The target is a bacterial polymerase beta nucleotidyltransferase domain-containing protein.

Target sequence: MDFGLKEFDLSYIIKKVSEFNEIEKAVIFGSRAKGNYKAGSDIDIAIMGDKVNFDVMSKLHSLLEDRGPLPYLFDIIDYTHLNHDELKAHIDRVGKVIYEKTVSNEKE

Starting nanobody, numbered sequentially rather than by an antibody scheme: QVQLVESGGGLVQAGGSLRLSCAASGRTLSSATVAWFRQAPGKEREFVAAVTSNGKTNYADSVKGRFTISRDNAKNTVFLQMNSLKPEDTAVYYCAAGVPSSNPNEEYRYQYWGQGTQVTVSS

A model of the two together, with the target as the first chain:
């Protein structure tokens, strides 16, 4: 399961997501999770966590799209606070977990 | 968090103009995509226009050439200039803010929403 991404590219995404304590879990969904992507398809990522907010979303987006070495466009969704049942159902059906925070990442 | 307050709505005759404002507090909009949506009675909320942090704009086909979205980061405010108004433009207009997206016309992309301002266009 590679989402049409090089191993380095996927590892980079996971690393950047993991740098945010607020993010408990991250899921790739959309065409890259279904395997029907095209050249130039965006990377759709749903992130989860009660503390996820606009600041987290903005910083992550910038790290992945503006400041990173990757040639992709990213669409990031705050799954925990999403008010869209159909999209949640889609993410639940086709989404593939790429990151899940361990308890040891939480600061006391 | 971002709090959004719309203003500038009202009653206007067909062919007239209105300028809507969306003022933000709590955080700056400078890194956000900001959009206007509208909802007429008995209809689903629909996309009107969006402006990115870099000033790129998108419009629904039904308003192209009549409406102009703009942002003033110094005032932390986004505007919708509505010209050549038609009765079909009657709706509650909502301001929304979210992170950049390749699909700015989708409601679920926007985490923060205002309360709405009524625009009524009489014939």
């Amino acid at each position: 399961m590679d989402f049409g991404l090089k191993e380095f590219d996927l590892s980079y995404i996971i690393k950047k997501v993991s740098e945010f304590n607020e993010i408990e879990k991250a899921v790739i969904f959309g065409s890259r999770a279904k395997g029907n992507y095209k050249a130039g398809s965006d990377i759709d990522i749903a992130i989860m966590g009660d503390k996820v907010n606009f600041d987290v979303m903005s910083k992550l987006h910038s790290l992945l799209e503006d400041r990173g070495p990757l040639p992709y466009l990213f669409d990031i969704i705050d799954y925990t606070h999403l008010n869209h049942d159909e999209l949640k159902a889609h993410i639940d059906r086709v989404g593939k977990v790429i990151y899940e925070k361990t308890v040891s990442n939480e600061k006391e | 968090q971002v709090q959004l307050v719309e203003s500038g709505g009202g009653l206007v005759q067909a062919g007239g103009s209105l300028r809507l404002s969306c003022a933000a507090s709590g955080r700056t909009l400078s890194s956000a995509t900001v959009a206007w949506f509208r909802q007429a009675p008995g209809k689903e909320r629909e996309f009107v226009a969006a402006v990115t942090s870099n000033g790129k704009t998108n419009y629904a086909d039904s308003v192209k050439g009549r409406f102009t979205i703009s942002r003033d980061n110094a005032k932390n405010t986004v505007f919708l200039q509505m010209n050549s108004l038609k009765p079909e433009d009657t709706a509650v207009y909502y301001c929304a803010a979210g992170v950049p997206s390749s699909n700015p016309n989708e409601e679920y992309r926007y985490q923060y929403w205002g309360q709405g301002t009524q625009v009524t266009v009489s014939s």

All structures and binding effects described here come from computation, not from measurement.

## Design 1: Tyr108

In the binder's CDR3 loop, Tyr108 rests against target Ile77, His84 and Leu87. Suppose someone mutates tyrosine 108 to glutamate. Would that be an upgrade for binding?

Prediction: No, a downgrade.

The mutant cannot be placed reliably on the target, so its contacts are unknown. A charge may be a poor substitute for a ring on this largely hydrophobic patch. The starting design remains the incumbent, the best so far.

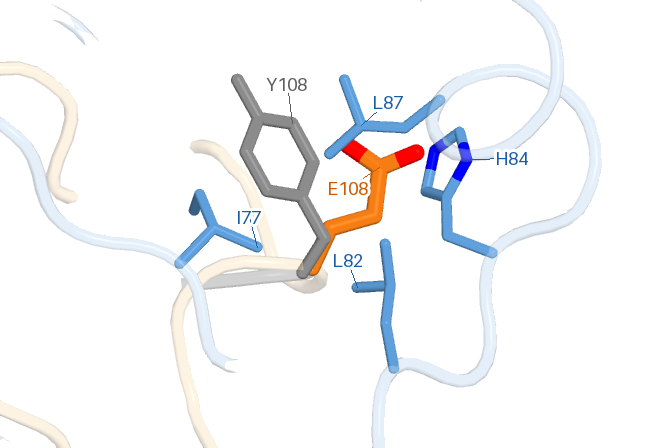
Tyrosine 108 (gray) to glutamate (orange), overlaid on the earlier pose, with target Ile77, Leu82, His84 and Leu87 in blue. In every panel, a dashed line is a polar contact in that particular model; the discussion ignores those that don't recur across predictions.

## Design 2: Asn103

Binder Asn103 only grazes target Asp75. Should we expect mutating asparagine 103 to serine to boost binding?

Prediction: No, expect about the same.

Serine makes no lasting contact, and the original touch probably contributes little. The incumbent stays.

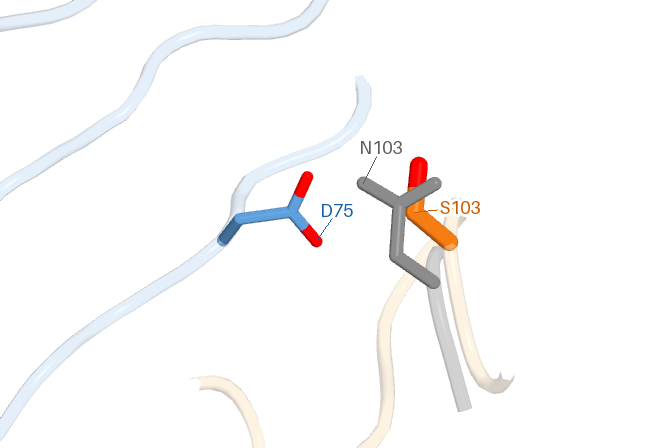
Asparagine 103 to serine, beside target Asp75.

## Design 3: Thr28

Thr28, in the binder's CDR1 loop, has no consistent contact with the target. Is mutating threonine 28 to serine likely to hurt the interaction?

Prediction: No, the interaction probably stays the same.

Serine finds no partner either, which likely explains the indifference. The mutation is not kept.

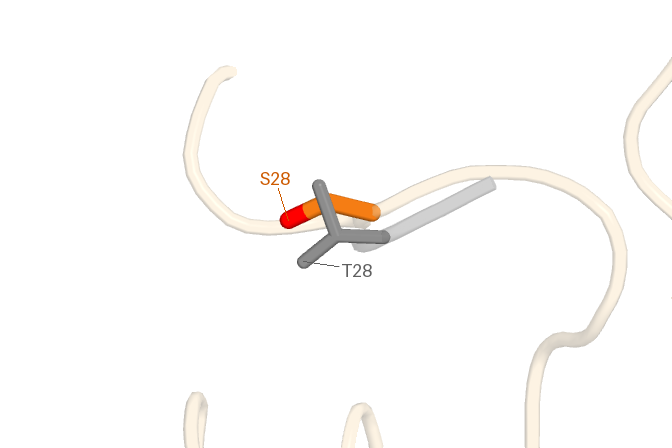
Threonine 28 to serine, with no target residue near enough to show.

## Design 4: Arg109

In CDR3, binder Arg109 lies against target Asp75 and Ile77, forming a salt bridge with the aspartate. Does mutating arginine 109 to asparagine sacrifice binding strength?

Prediction: No, strength is roughly preserved.

Asparagine merely brushes Ile77, and binder Tyr112 loses its hydrogen bond to the backbone of target Phe54. The contacts do not explain why these losses cost so little. The incumbent keeps arginine.

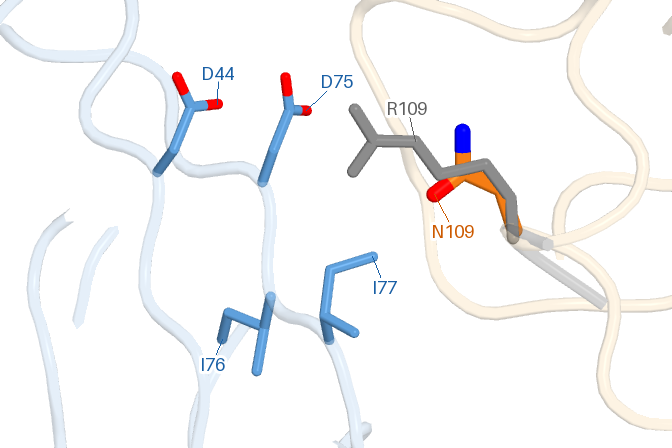
Arginine 109 to asparagine, near target Asp44, Asp75 and Ile77.

## Design 5: Arg27

Binder Arg27, in CDR1, just reaches target Asp55. Would you expect mutating arginine 27 to lysine to help this binder engage the target?

Prediction: No, engagement seems unaffected.

Lysine settles against Asp55 and forms a salt bridge. The attraction may only repay the cost of taking water from both charges. The incumbent stands.

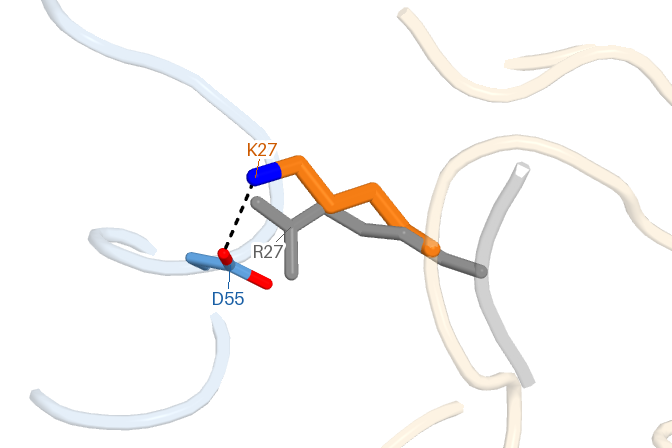
Arginine 27 to lysine, beside target Asp55.

## Design 6: Pro100 and Tyr108

In the binder's CDR3, Pro100 touches target His61, while Tyr108 covers target Ile77, His84 and Leu87. Suppose someone mutates proline 100 to leucine and tyrosine 108 to glutamate. Would that be an upgrade?

Prediction: Yes, a large upgrade, and this becomes the incumbent.

Leu100 lies against target Asp75, and Glu108 against His84. Binder Val99 gains contact with His61 and a backbone-to-backbone hydrogen bond with target Ile76, while binder Arg27 reaches target Phe54. Asp75 loses a hydrogen bond from binder Ser101 and its packing with binder Arg109.

Since Glu108 alone fares worse, the change at 100 makes the difference between Designs 1 and 6. Removing the rigid proline may let the loop pair with the target's strand. Whether Glu108 now helps is unknown.

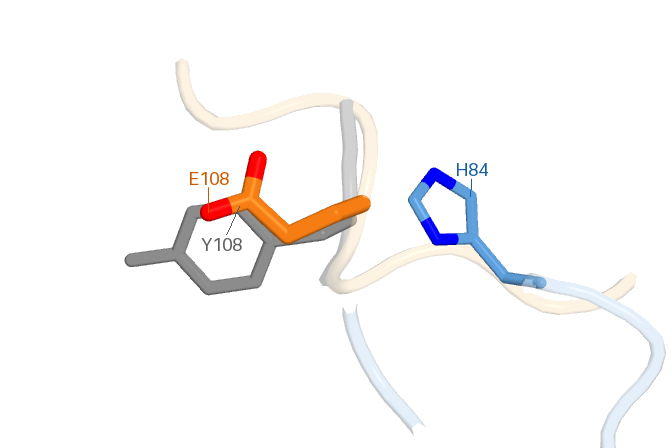
Tyrosine 108 to glutamate beside target His84, with the old binder overlaid on the new pose.

## Design 7: Tyr112

Binder Tyr112, in CDR3, leans on Phe54 in a target helix. Should we expect mutating tyrosine 112 to histidine to boost binding?

Prediction: No, expect a decline.

Histidine still meets Phe54, but other contacts shift: binder Arg27 leaves Phe54, and binder Gln111 trades target Ile77 and Leu82 for Met57. The smaller, more polar ring probably covers Phe54 less well. Tyrosine stays.

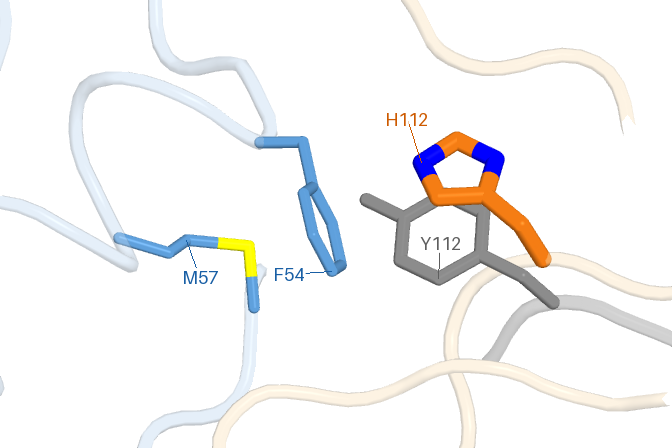
Tyrosine 112 to histidine, with target Phe54 and Met57.

## Design 8: Arg109

Binder Arg109 now forms salt bridges with both Asp44 and Asp75 on the target's strands. Is mutating arginine 109 to glutamine likely to hurt the interaction?

Prediction: Yes, it likely hurts a great deal.

Neutral glutamine only skims target Asp44, Asp75 and Ile77. Arginine is dispensable in Design 4, where it pairs with one aspartate, so its value seems to depend on the new arrangement, where it pairs with both. The incumbent holds.

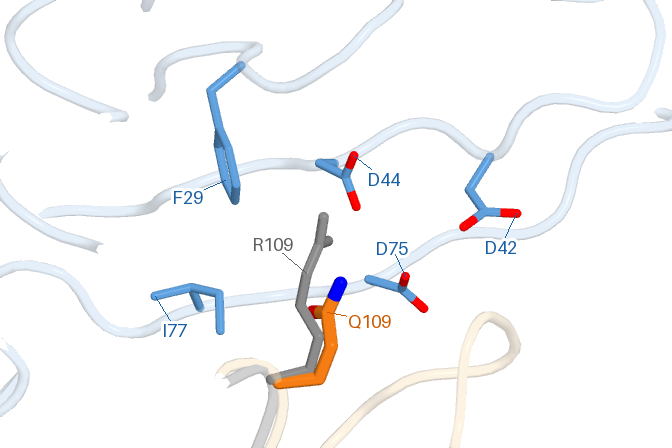
Arginine 109 to glutamine, with target Asp44, Asp75 and Ile77.

## Design 9: Leu100 and Glu108

Binder Leu100 and Glu108 touch target Asp75 and His84, respectively. Does mutating leucine 100 to tryptophan and glutamate 108 to aspartate sacrifice binding strength?

Prediction: Yes, much strength is sacrificed.

Both new residues keep those partners, but binder Ser101 loses its backbone hydrogen bond with target Phe74. Bulky tryptophan might disturb the loop, though neither mutation can be blamed separately. Both are dropped.

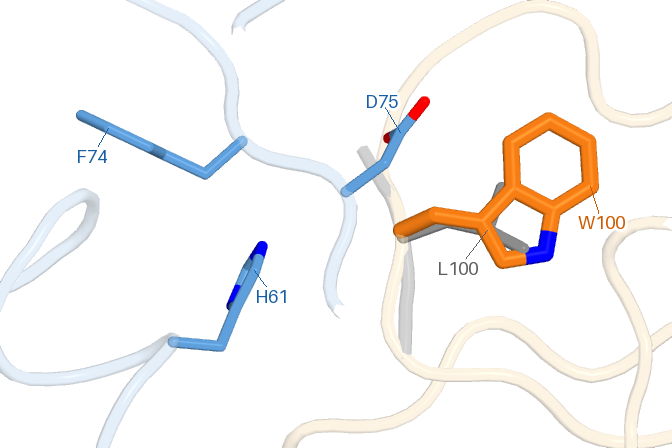
Leucine 100 to tryptophan, with target His61, Phe74 and Asp75.

## Design 10: Gln111

Binder Gln111, in CDR3, nestles against target Ile77, Asp78 and Leu82 and hydrogen-bonds to the Asp78 backbone. Would you expect mutating glutamine 111 to tryptophan to help engagement?

Prediction: No, it should hinder engagement severely.

No trustworthy bound structure emerges. Plausibly, the large ring neither fits this site nor reproduces glutamine's hydrogen bond. Glutamine stays.

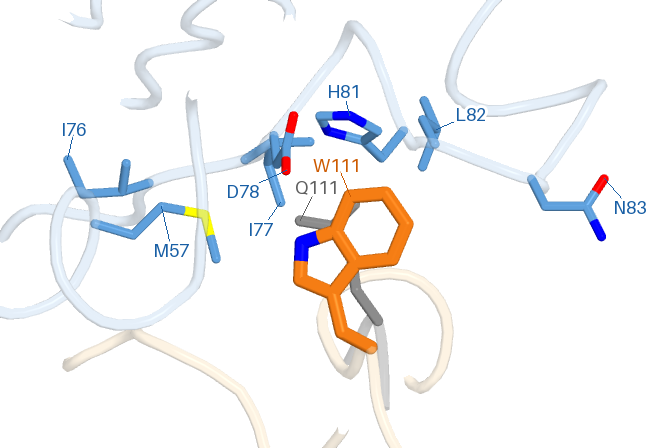
Glutamine 111 to tryptophan, near target Ile77, Asp78 and Leu82.

## Design 11: Ser101

Binder Ser101, in CDR3, hydrogen-bonds to target His61 and Glu65 and touches Leu73, while its backbone bonds to target Phe74 and Asp75. Suppose someone mutates serine 101 to tyrosine. Would that be an upgrade?

Prediction: No, a large downgrade.

Tyrosine touches His61, Glu65 and Leu73, but of the hydrogen bonds only the one to Asp75 survives. This spot between helix and strand appears to suit a hydroxyl held close to the backbone. Serine stays.

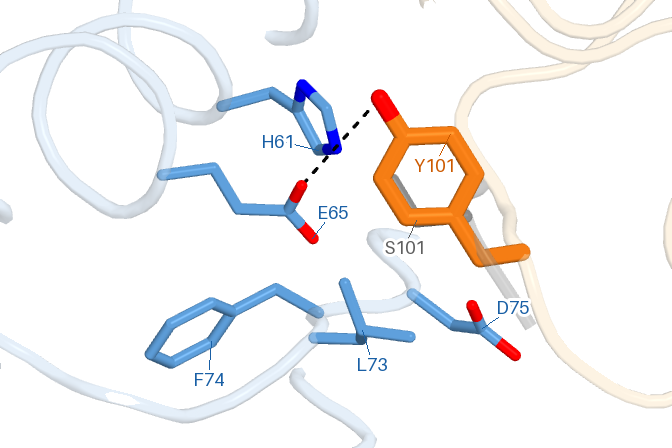
Serine 101 to tyrosine, with target His61, Glu65, Leu73 and Phe74.

## Design 12: Ser101 and Arg109

Binder Ser101 bonds to target His61, Glu65, Phe74 and Asp75, and binder Arg109 bridges target Asp44 and Asp75. Should we expect a boost from mutating serine 101 to lysine and arginine 109 to phenylalanine?

Prediction: No, expect a steep decline.

Lysine gains a salt bridge with Glu65 but lacks the bonds to His61 and Phe74. Phenylalanine contacts target Phe29, Asp44, Asp75 and Ile77 without balancing any charge. Either mutation, or both, could be responsible, and neither is kept.

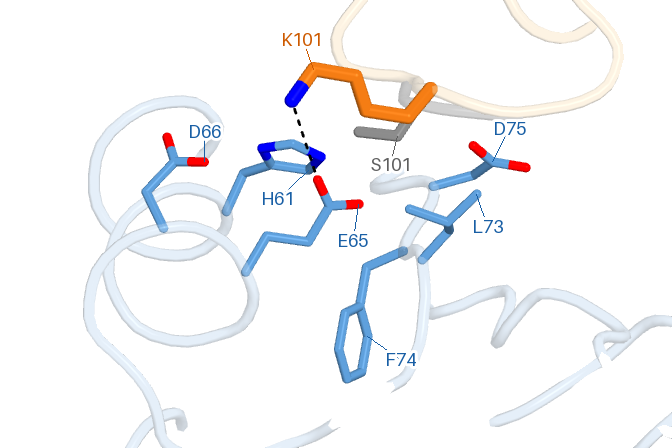
Serine 101 to lysine, with target His61, Glu65, Phe74 and Asp75.

## Design 13: Val99

Binder Val99, in CDR3, sits among target Phe54, Met57, His61 and Ile76, pairing backbones with Ile76. Is mutating valine 99 to phenylalanine likely to hurt the interaction?

Prediction: No, it should actually help, making this the incumbent.

Phenylalanine keeps the backbone bond and spreads along target Phe54, Met57, Ser58 and His61. Broader coverage of this helix probably outweighs losses elsewhere, including binder Ser101's bonds to target His61 and Phe74.

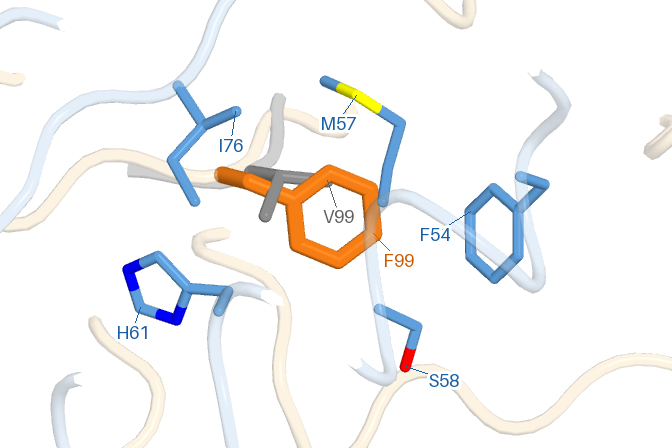
Valine 99 to phenylalanine, with target Phe54, Met57, Ser58, His61 and Ile76.

## Design 14: Arg27

Binder Arg27 now lies against target Phe54 and Asp55, with a salt bridge to the latter. Does mutating arginine 27 to asparagine sacrifice binding strength?

Prediction: No, strength is about the same.

Asparagine retains only the Phe54 contact. Together with Design 5, this suggests that a salt bridge to Asp55 is worth little. The incumbent is unchanged.

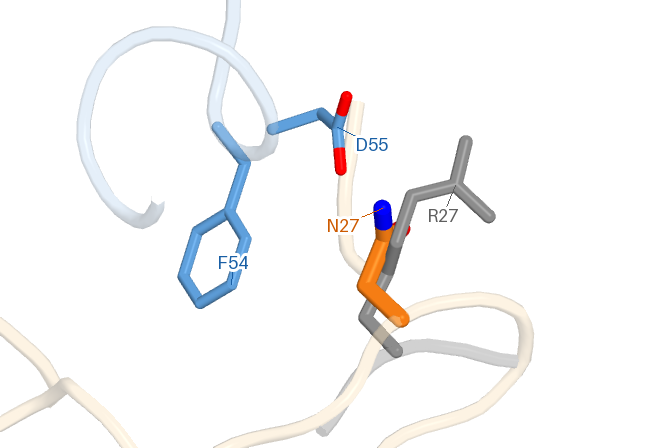
Arginine 27 to asparagine, beside target Phe54 and Asp55.

## Design 15: Leu100

Binder Leu100 rests against target Asp75. Would you expect mutating leucine 100 to threonine to help this binder engage the target?

Prediction: Yes, it should help, and this becomes the incumbent.

Threonine hydrogen-bonds to Asp75. Binder Ser101 regains its bonds to target His61 and Phe74, and binder Ser102 settles against target Asp42. A small hydroxyl-bearing side chain likely suits the carboxylate better than a hydrocarbon does.

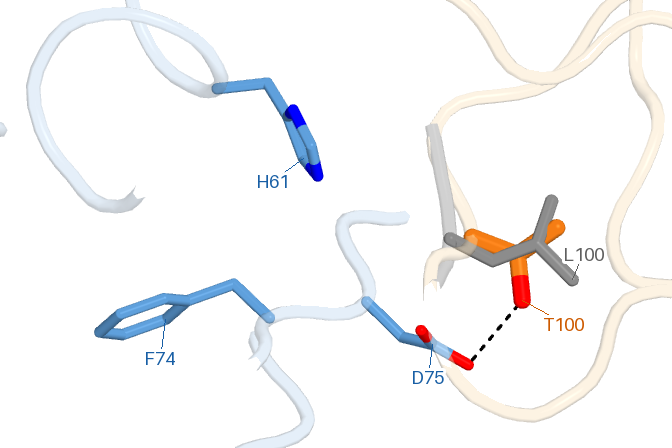
Leucine 100 to threonine, with target His61, Phe74 and Asp75.

## Design 16: Phe99

Binder Phe99 covers target Phe54, Met57, Ser58 and His61 and pairs backbones with Ile76. Suppose someone mutates phenylalanine 99 to serine. Would that be an upgrade?

Prediction: No, a downgrade.

Serine keeps the Ile76 pairing and adds a hydrogen bond to the Met57 backbone, but no longer reaches Phe54 or Ser58. The new bond apparently cannot replace the ring's nonpolar surface. Phenylalanine stays.

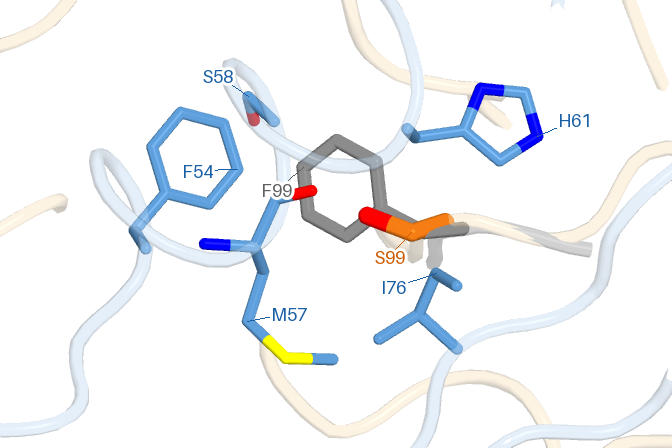
Phenylalanine 99 to serine, with target Phe54, Met57, Ser58, His61 and Ile76.

## Design 17: Tyr112

Binder Tyr112 still leans on target Phe54. Should we expect mutating tyrosine 112 to leucine to boost binding?

Prediction: No, expect a decline.

Leucine also touches Phe54, but amid other shifts, binder Gln1 and Gln111 lose their hydrogen bonds to the backbones of target Phe54 and Asp78, respectively. With histidine also falling short, a large aromatic ring seems preferable here. The incumbent stands.

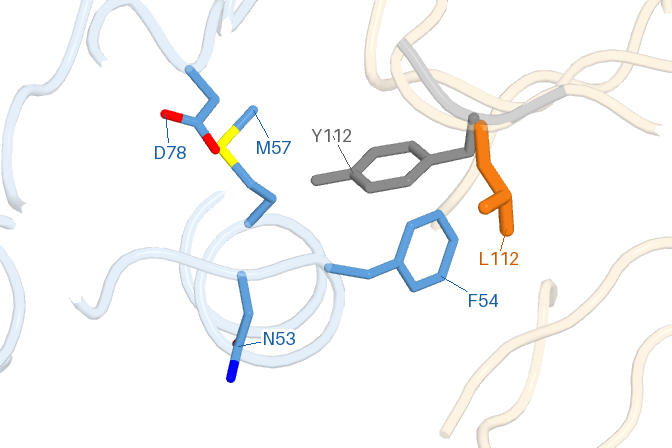
Tyrosine 112 to leucine, with target Asn53, Phe54, Met57 and Asp78.

## What this target wants

Design 15 is the best overall and is predicted to bind far better than the start. It carries valine 99 to phenylalanine, proline 100 to threonine and tyrosine 108 to glutamate.

Final sequence: QVQLVESGGGLVQAGGSLRLSCAASGRTLSSATVAWFRQAPGKEREFVAAVTSNGKTNYADSVKGRFTISRDNAKNTVFLQMNSLKPEDTAVYYCAAGFTSSNPNEEERYQYWGQGTQVTVSS

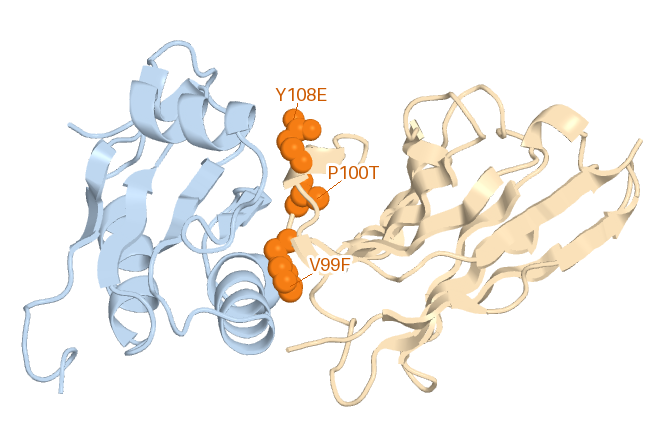
The final complex, with the target pale blue, the binder pale orange and side chains that differ from the start as orange spheres.

The predictions favor an interface carried by CDR3, whose backbone pairs with the target strand at Phe74 and Ile76. Against the target helix around Phe54, they favor large aromatics, namely binder Phe99 and Tyr112. Near target His61, Glu65 and Asp75, they favor the small hydroxyl side chains of binder Thr100 and Ser101. Binder Ser102 also bonds to target Asp42 and Asp75, though it is never varied.

With the loop seated this way, the predictions favor keeping binder Arg109 opposite target Asp44 and Asp75, and binder Gln111 beside target Asp78. The mutations tried at binder positions 27, 28 and 103 make little difference, and Glu108 has no demonstrated benefit of its own.

In the binder, the predictions argue against tyrosine at 101, tryptophan at 111, serine at 99, histidine or leucine at 112, and glutamate at 108 while Pro100 remains. They also argue against removing the charge at 109 once it reaches both target aspartates.